Side-chain chemistry at a nanobody interface with Rhizopus nitrogen permease regulator 2

The site on Rhizopus nitrogen permease regulator 2 posed a problem of mixed chemistry. Aromatic and aliphatic side chains lay among charged groups on its strands, loops and helices, so a binder had to cover nonpolar surface while accommodating both acids and bases. All structures and binding effects described here were predicted by computation, and none was measured.

The target sequence, possibly one domain of the protein, was: MEFHGFPRIHSIFYAVFDIIKGTVVKHQVPEGSITPQTHNSSCISETDPQHGKTLIDFEAISEYIIPKKQLYKRLVTLCTNGYKVMGCPVVLNDHERYRHFRNEFRFNLCFVFEQDAETSSYEAVVRKLSRVLEGLEV

The starting nanobody was: QVQLQESGGGLVQAGGSLRLSCAASGSNFSKLTMGWYRQAPGKQRELVAVIQDRDTKYADSVKGRFTISRDNAKNTVYLQMDSLRPEDTAVYYCNAERLDFLPIEYWGQGTQVTVSS

Predicted starting complex, target first:
């Protein structure tokens, strides 16, 4: 009998929209779980055939993780590669903050579970964490 | 805390050149994403150029004419503006961003660039 209502979290990652690089994973736990930890050493990035295995293909889902419109402040749950990804994307676009003006800042703190996991118990947590992060800007 | 001071703006004839400078005070300049934005009267502020480490990005309207660069030893970012057009007339703002979880942005006061025909 397994513990009801609290499935294992396989990864937590923080995605942001970078103004040069577009949608990227800024932080991930464990390291390498979502995007490779490969920074280019001068000689090997194209020659590393044993590149660490990621849980999901982030590039394939990045448009849903950091959407261009309409999905912000709504829980997004999607399944890919045998995993379930949950997050609540946020956009900050407070133009009244004159000393800290940015056209917008888009981010998503995401949680990764096995695809068949019952994750309803985490929905309130994910929403709450997203609102806490949004409120830190205020 | 980062403070930004722009210089190099002024009046120039079309086809001419200007070089804007933005000196940043504070530590960790090399970790900042630095950029130039501009705002013409009656228009929204728009990105002109941005530099993060050695990666750069330009607005389509300035590609090939403007060059952003940085000197980490002097804590300074530059915008070289060549082949200037009257449409480039605007207040140019220096911007710095530090991003770990949420962005912390800093803005200069702006410098006027006026391109006469």
């Amino acid at each position: 009998m397994e513990f009801h209502g609290f499935p294992r979290i396989h990864s937590i990652f923080y995605a942001v929209f970078d103004i040069i690089k577009g949608t990227v994973v800024k932080h991930q736990v464990p390291e390498g779980s979502i995007t490779p930890q490969t920074h280019n050493s001068s000689c090997i990035s194209e020659t590393d055939p044993q590149h660490g295995k990621t849980l999901i293909d982030f590039e394939a889902i990045s448009e849903y993780i950091i959407p261009k419109k309409q999905l912000y402040k709504r829980l997004v749950t999607l399944c890919t590669n045998g995993y379930k990804v949950m997050g609540c994307p946020v956009v900050l676009n407070d133009h009244e903050r004159y000393r800290h003006f940015r056209n917008e800042f888009r981010f998503n703190l995401c949680f990764v579970f096995e695809q068949d996991a019952e994750t309803s118990s985490y929905e309130a947590v994910v929403r709450k964490l997203s609102r806490v992060l949004e409120g830190l800007e205020v | 805390q980062v403070q930004l001071q722009e210089s190099g703006g002024g009046l120039v004839q079309a086809g001419g050149s200007l070089r804007l400078s933005c000196a940043a005070s504070g530590s960790n300049f090399s970790k900042l994403t630095m950029g130039w934005y501009r705002q013409a009267p009656g228009k929204q502020r728009e990105l002109v150029a941005v530099i993060q480490d050695r990666d750069t990005k330009y607005a389509d309207s300035v590609k090939g004419r403007f060059t952003i660069s940085r000197d980490n030893a002097k804590n300074t970012v530059y915008l070289q503006m060549d082949s200037l057009r009257p449409e480039d007339t605007a207040v140019y703002y220096c911007n710095a961003e530090r991003l770990d979880f949420l962005p912390i942005e800093y803005w200069g006061q702006g410098t006027q660039v006026t391109v006469s025909s």

Residues were numbered sequentially along each chain, without an antibody numbering scheme. Initially, the binder's CDR2 lay against target Asp18, Ile19 and Ile20, while CDR3 reached from target Tyr14 and His27 to Phe105, Phe107 and Arg102. Each trial made one or more swaps in the running best and was compared with it.

The first trial, Asp100Val in CDR3, was predicted to strengthen binding. Valine gave up the aspartate's side-chain hydrogen bond to target His27 but kept the backbone bond, and binder Leu102 gained contact with target Leu92. The carboxylate thus seemed dispensable, perhaps because its bond did not repay the cost of shedding water. This design became the running best.

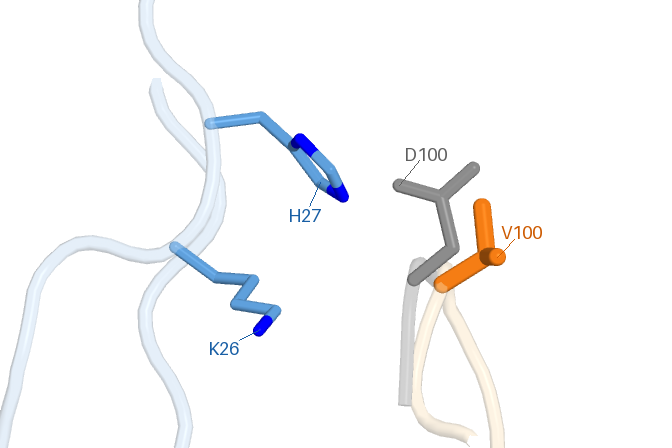
Asp100Val beside target Lys26 and His27, with the old side chain in gray, the new one in orange and target residues in blue. Each close-up shows one of several predicted models, with close polar atoms joined by dashes; the text counts only contacts that most of the models share.

Leu102Ile, also in CDR3, was predicted to weaken binding and was discarded. Both isomers rested against target Leu92, Phe105, Phe107 and Leu136, so the contacts did not explain the difference.

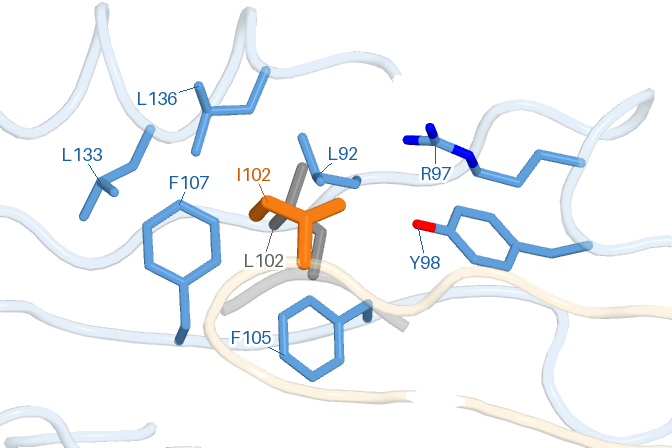
Leu102Ile among target Leu92, Phe105, Phe107 and Leu136.

Asp55Arg in CDR2 gave a predicted loss. In the running best, the aspartate formed a salt bridge with target Lys21. Arginine touched target Ile20 and Lys21, but placed a positive charge beside the lysine. Exchanging attraction for repulsion probably accounted for the result, and aspartate stayed.

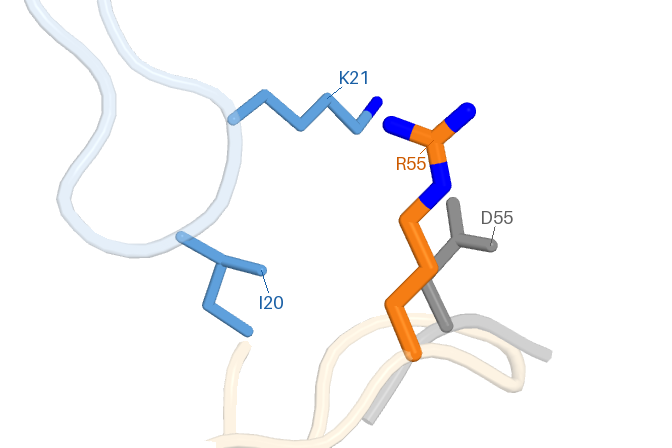
Asp55Arg near target Ile20 and Lys21.

Pairing Phe29Ile in CDR1 with Gln52Arg in CDR2 left predicted binding essentially unchanged. Neither residue at binder position 29 made lasting contact with the target. Arg52 replaced a hydrogen bond to target Asp18 with a salt bridge and leaned on target Ile20, but binder Leu102 lost target Leu92. These effects may have offset one another, and neither swap was kept.

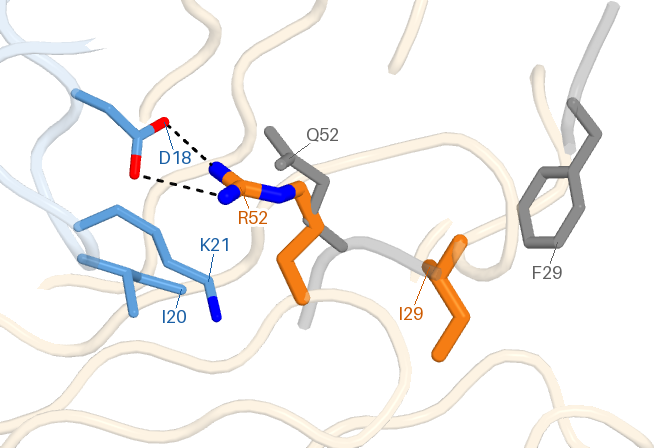
Gln52Arg, made with Phe29Ile, near target Asp18, Ile20 and Lys21.

Val50Tyr and Gln52His in CDR2, with Val100Trp and Glu105Asp in CDR3, were predicted to destabilize the complex severely. No reliable binding arrangement emerged, and the set was rejected. Large rings might have crowded target Ile20 and His27, where the valines had sat, but no single swap could be blamed.

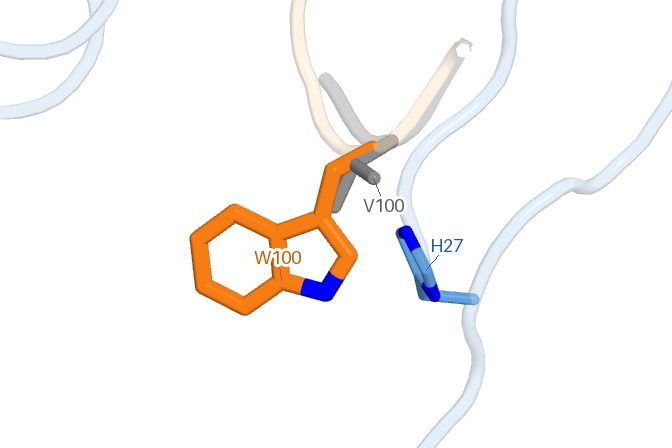
Val100Trp beside target His27.

The next trial combined Thr33Gln in CDR1, Asp55Glu in CDR2, and Phe101Trp and Leu102Ile in CDR3, for a predicted gain. Gln33 grazed the target's Asp18 to Ile20 stretch, while Glu55 lay on target Ile20 without the former bridge to Lys21. Trp101 preserved the phenylalanine's backbone bond to target Tyr14 and its packing against Tyr14, His27 and Leu133. Ile102 exchanged target Leu136 for Leu133 and Glu137.

In the binder framework, Tyr37 gained a hydrogen bond to target Asn103 and Leu47 met target Ile19, although binder Gln52 and Glu97 lost their links to target Asp18 and Arg102. Since isoleucine alone had fared worse, its value may have depended on its neighbors. All four swaps entered the running best, with the credit unresolved.

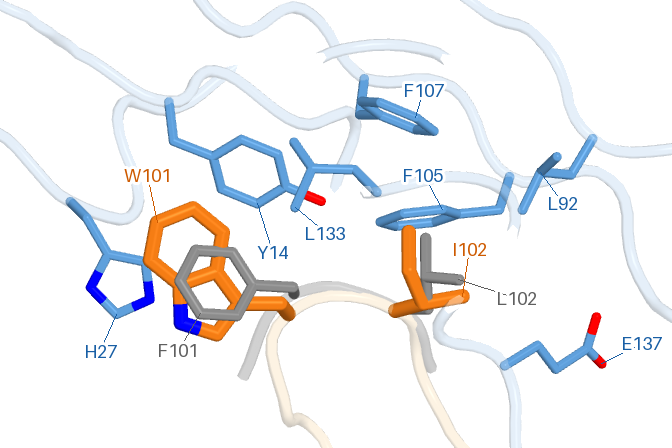
Phe101Trp and Leu102Ile amid target Tyr14, His27, Leu92, Phe105, Phe107 and Leu133.

Three reversions, Gln33Thr, Trp101Phe and Ile102Leu, together with Ile104Thr in CDR3, produced a large predicted loss. The binder shifted: Phe101 and Leu102 missed target Leu133, Leu102 also missed target Leu92, and Thr104 abandoned target Val138. Binder Tyr37 left target Asn103. Recovering the salt bridge from binder Glu97 to target Arg102 apparently did not compensate, and the variant was dropped.

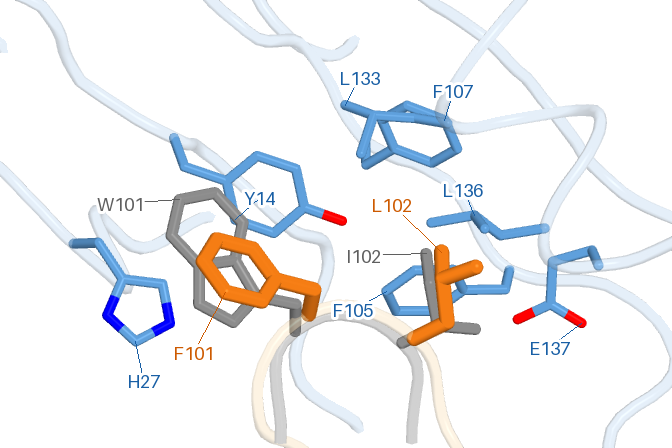
Trp101Phe and Ile102Leu near target Tyr14, His27, Phe105, Phe107 and Leu136.

Leu99Tyr in CDR3 was predicted to weaken binding sharply. Leucine had only brushed target Lys26, whereas tyrosine packed against target Lys26 and Phe105 and hydrogen-bonded to Asp18. However, binder Tyr37 and Arg45 lost target Asn103 and Phe101, respectively. The larger ring may have won local contacts at the framework's expense, and leucine was retained.

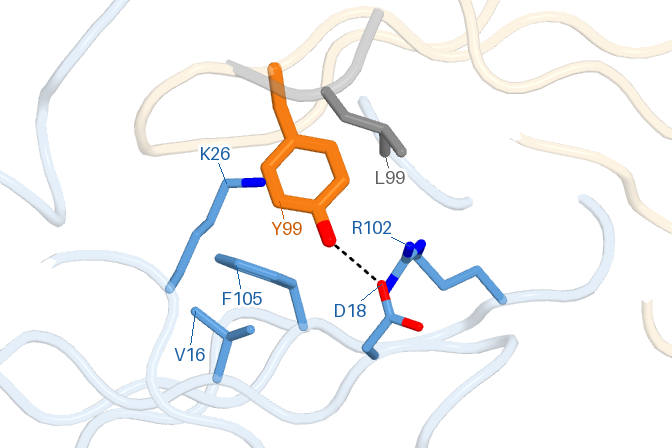
Leu99Tyr among target Asp18, Lys26 and Phe105.

A large predicted loss also followed Val50Ile, Gln52Leu, Pro103Val and Glu105Lys, which yielded no credible pose and were rejected. In CDR3, Pro103 had rested on target Phe105, and Glu105 had formed a salt bridge with target Arg102. Charge reversal beside that arginine was a plausible cause, though it was not tested alone.

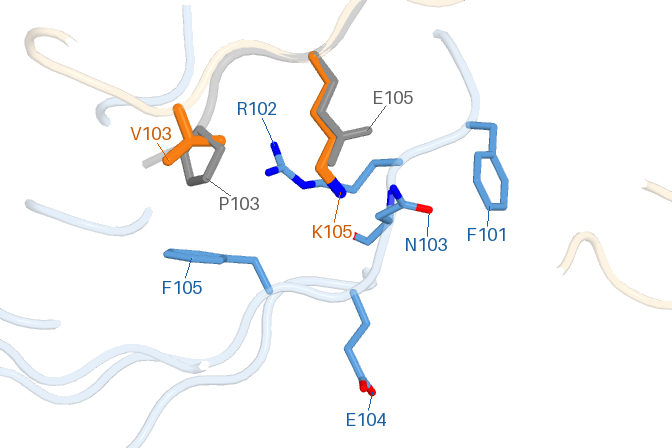
Glu105Lys and Pro103Val, laid onto the earlier design's pose, near target Arg102, Asn103 and Phe105.

Val50Leu, Glu55Ile, Lys57Arg and Trp101Ser were together predicted to destabilize the complex greatly. The binder could not be placed with confidence, and the set was discarded. Serine could hardly replace an indole against target Tyr14, His27 and Leu133, but the three CDR2 swaps around target Ile20 might also have contributed.

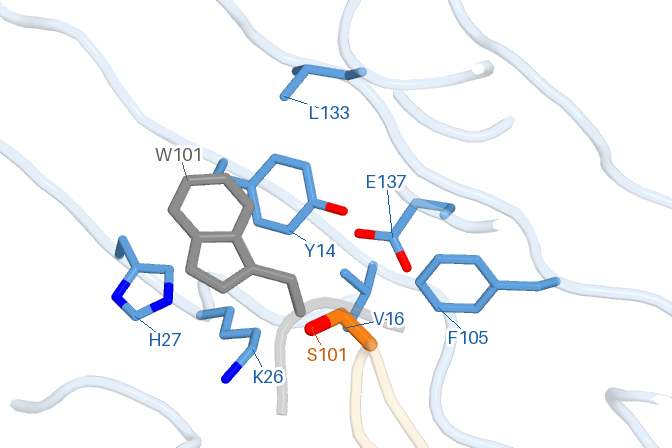
Trp101Ser near target Tyr14, His27 and Leu133.

Ile102Leu with Ile104Ser was predicted to weaken binding. Leucine touched target Leu136 instead of Leu133 and Glu137, and serine replaced packing on target Val138 with a hydrogen bond to its backbone. Binder Tyr37 and Leu47 lost their target contacts, which may have outweighed new ones elsewhere. Both isoleucines stayed.

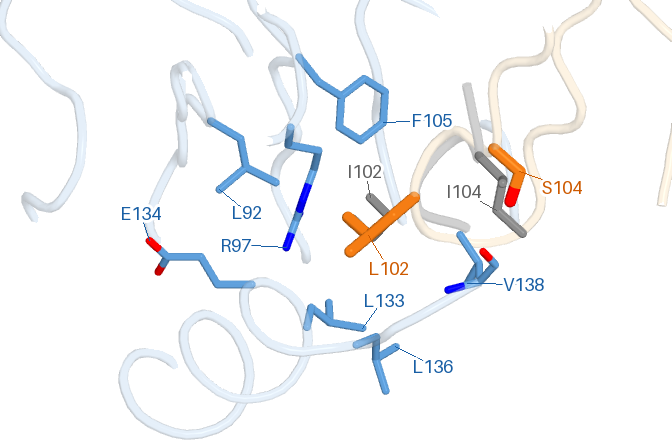
Ile102Leu and Ile104Ser near target Leu92, Phe105, Leu136 and Val138.

Glu55Met with Lys57Ser in CDR2 brought a steep predicted loss, with no dependable pose. Both original residues had lain against target Ile20, and Lys57 had hydrogen-bonded to the backbone of target Ile19. Serine was probably too short for that role, though the methionine's effect could not be separated. Neither was adopted.

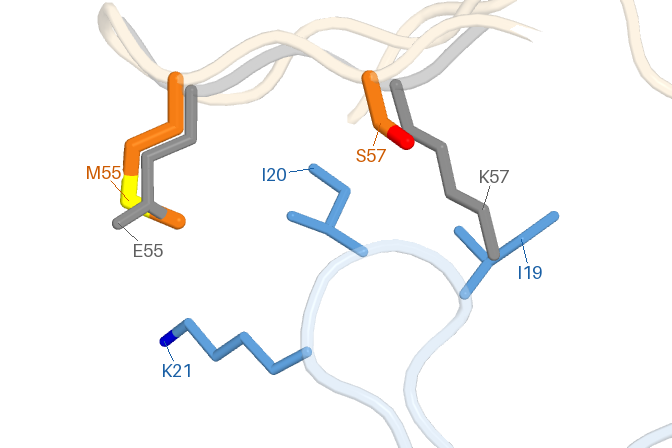
Glu55Met and Lys57Ser beside target Ile19, Ile20 and Lys21.

Lys57Met with Glu105Tyr was predicted to weaken binding substantially and was rejected. Methionine kept contact with target Ile20 but had no side-chain donor for the Ile19 backbone. Tyrosine met target Tyr98, surrendering the glutamate's bridge to target Arg102 and bond to the Asn103 backbone, while other binder contacts with Asn103 lapsed. Packing seemed a poor substitute for these polar links.

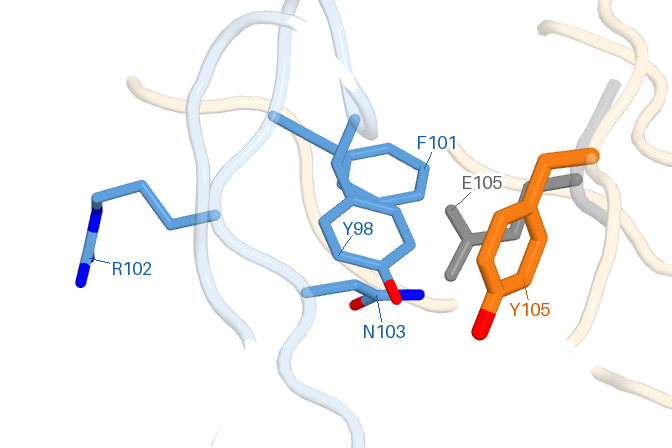
Glu105Tyr near target Tyr98, Arg102 and Asn103.

Val50Thr, Glu97Pro, Leu99Ile and Ile102Asn gave a large predicted loss and were discarded. The bound arrangement was too uncertain to interpret. Asparagine may have been too polar for target Leu92, Phe105 and Phe107, and proline removed the CDR3 glutamate that had hydrogen-bonded to target Asn103.

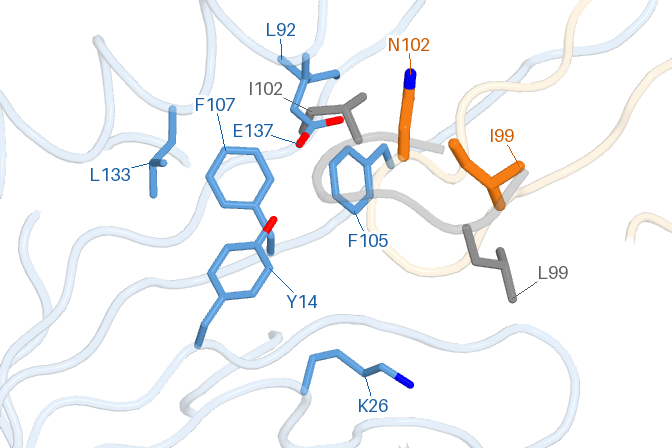
Ile102Asn and Leu99Ile near target Lys26, Leu92, Phe105 and Phe107.

Lys31Glu in CDR1 with Gln52Arg was predicted to stabilize the complex. Binder position 31 had no persistent target contact before or after. Gln52 had scarcely reached target Ile20, whereas arginine packed against it and formed a salt bridge with target Asp18. This offered a likely explanation, although the earlier pairing containing Arg52 had been neutral and Glu31 might have acted indirectly. Both swaps joined the running best.

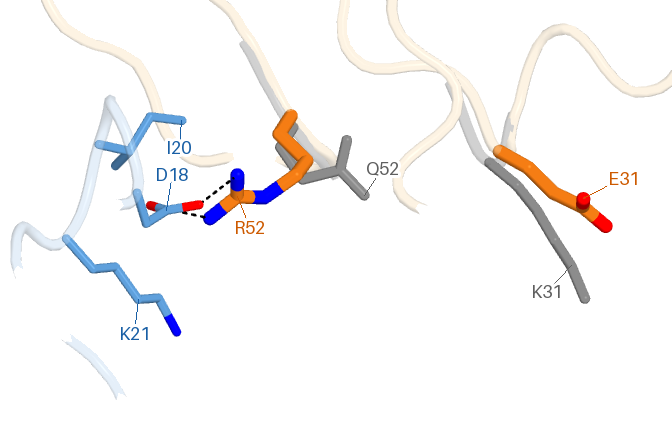
Gln52Arg, made with Lys31Glu, near target Asp18, Ile20 and Lys21.

Ile102Leu with Pro103Ala was predicted to destabilize the complex strongly, leaving no convincing pose, and was not kept. Both original residues had packed against target Phe105, and Pro103 had made a backbone hydrogen bond to target Arg102. Losing proline's rigidity may have loosened CDR3, although the leucine could have shared responsibility.

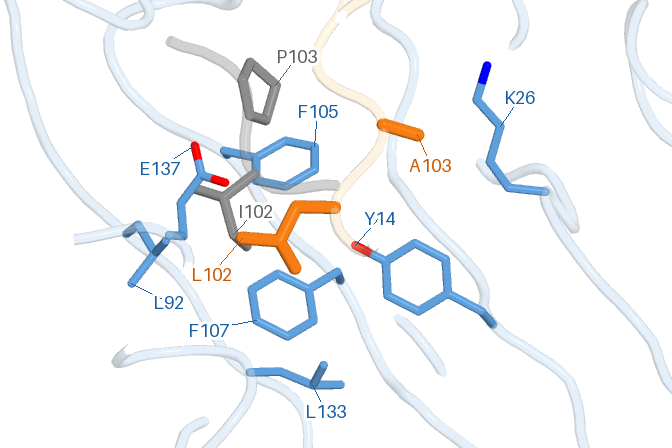
Ile102Leu and Pro103Ala near target Leu92, Phe105, Phe107 and Leu133.

The best design overall carried Lys31Glu, Thr33Gln, Gln52Arg, Asp55Glu, Asp100Val, Phe101Trp and Leu102Ile. It had a confidently modelled interface and a large predicted gain over the start.

Its sequence was: QVQLQESGGGLVQAGGSLRLSCAASGSNFSELQMGWYRQAPGKQRELVAVIRDRETKYADSVKGRFTISRDNAKNTVYLQMDSLRPEDTAVYYCNAERLVWIPIEYWGQGTQVTVSS

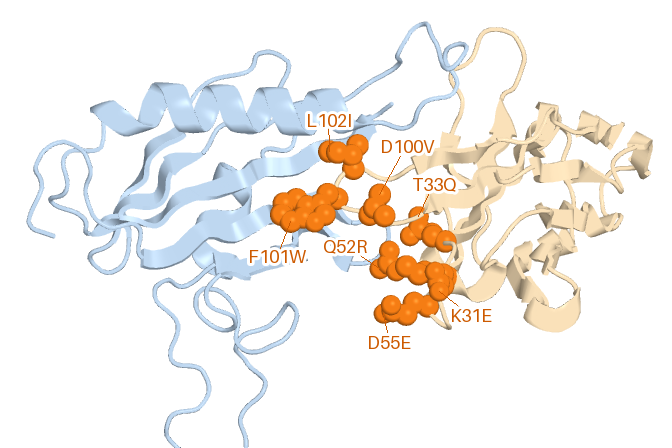
The final complex, with the target in pale blue, the binder in pale orange and side chains differing from the start as orange spheres.

Taken together, the predictions favored a nonpolar CDR3 core, with valine at binder position 100, a large aromatic at 101 against target Tyr14, His27 and Leu133, and an aliphatic residue at 102 against target Leu92, Phe105 and Phe107. Isoleucine was favored there only in designs that also carried Trp101, and Pro103 was retained alongside. Around this core, they favored complementary polar groups: binder Arg52 for target Asp18, an acid at 55 for target Lys21, Lys57 for the target Ile19 backbone, and Glu105 for target Arg102. Binder Val50 covered target Ile19 and Ile20, while framework Tyr37, Arg45 and Trp107 held target Phe101 and Asn103.

The predictions argued most directly against a positive charge at binder position 55 and a bulky tyrosine at 99. Small or polar residues at 101 and 102, and replacements of Val50, Lys57, Pro103 or Glu105, were also disfavored, though the evidence came only from combined swaps.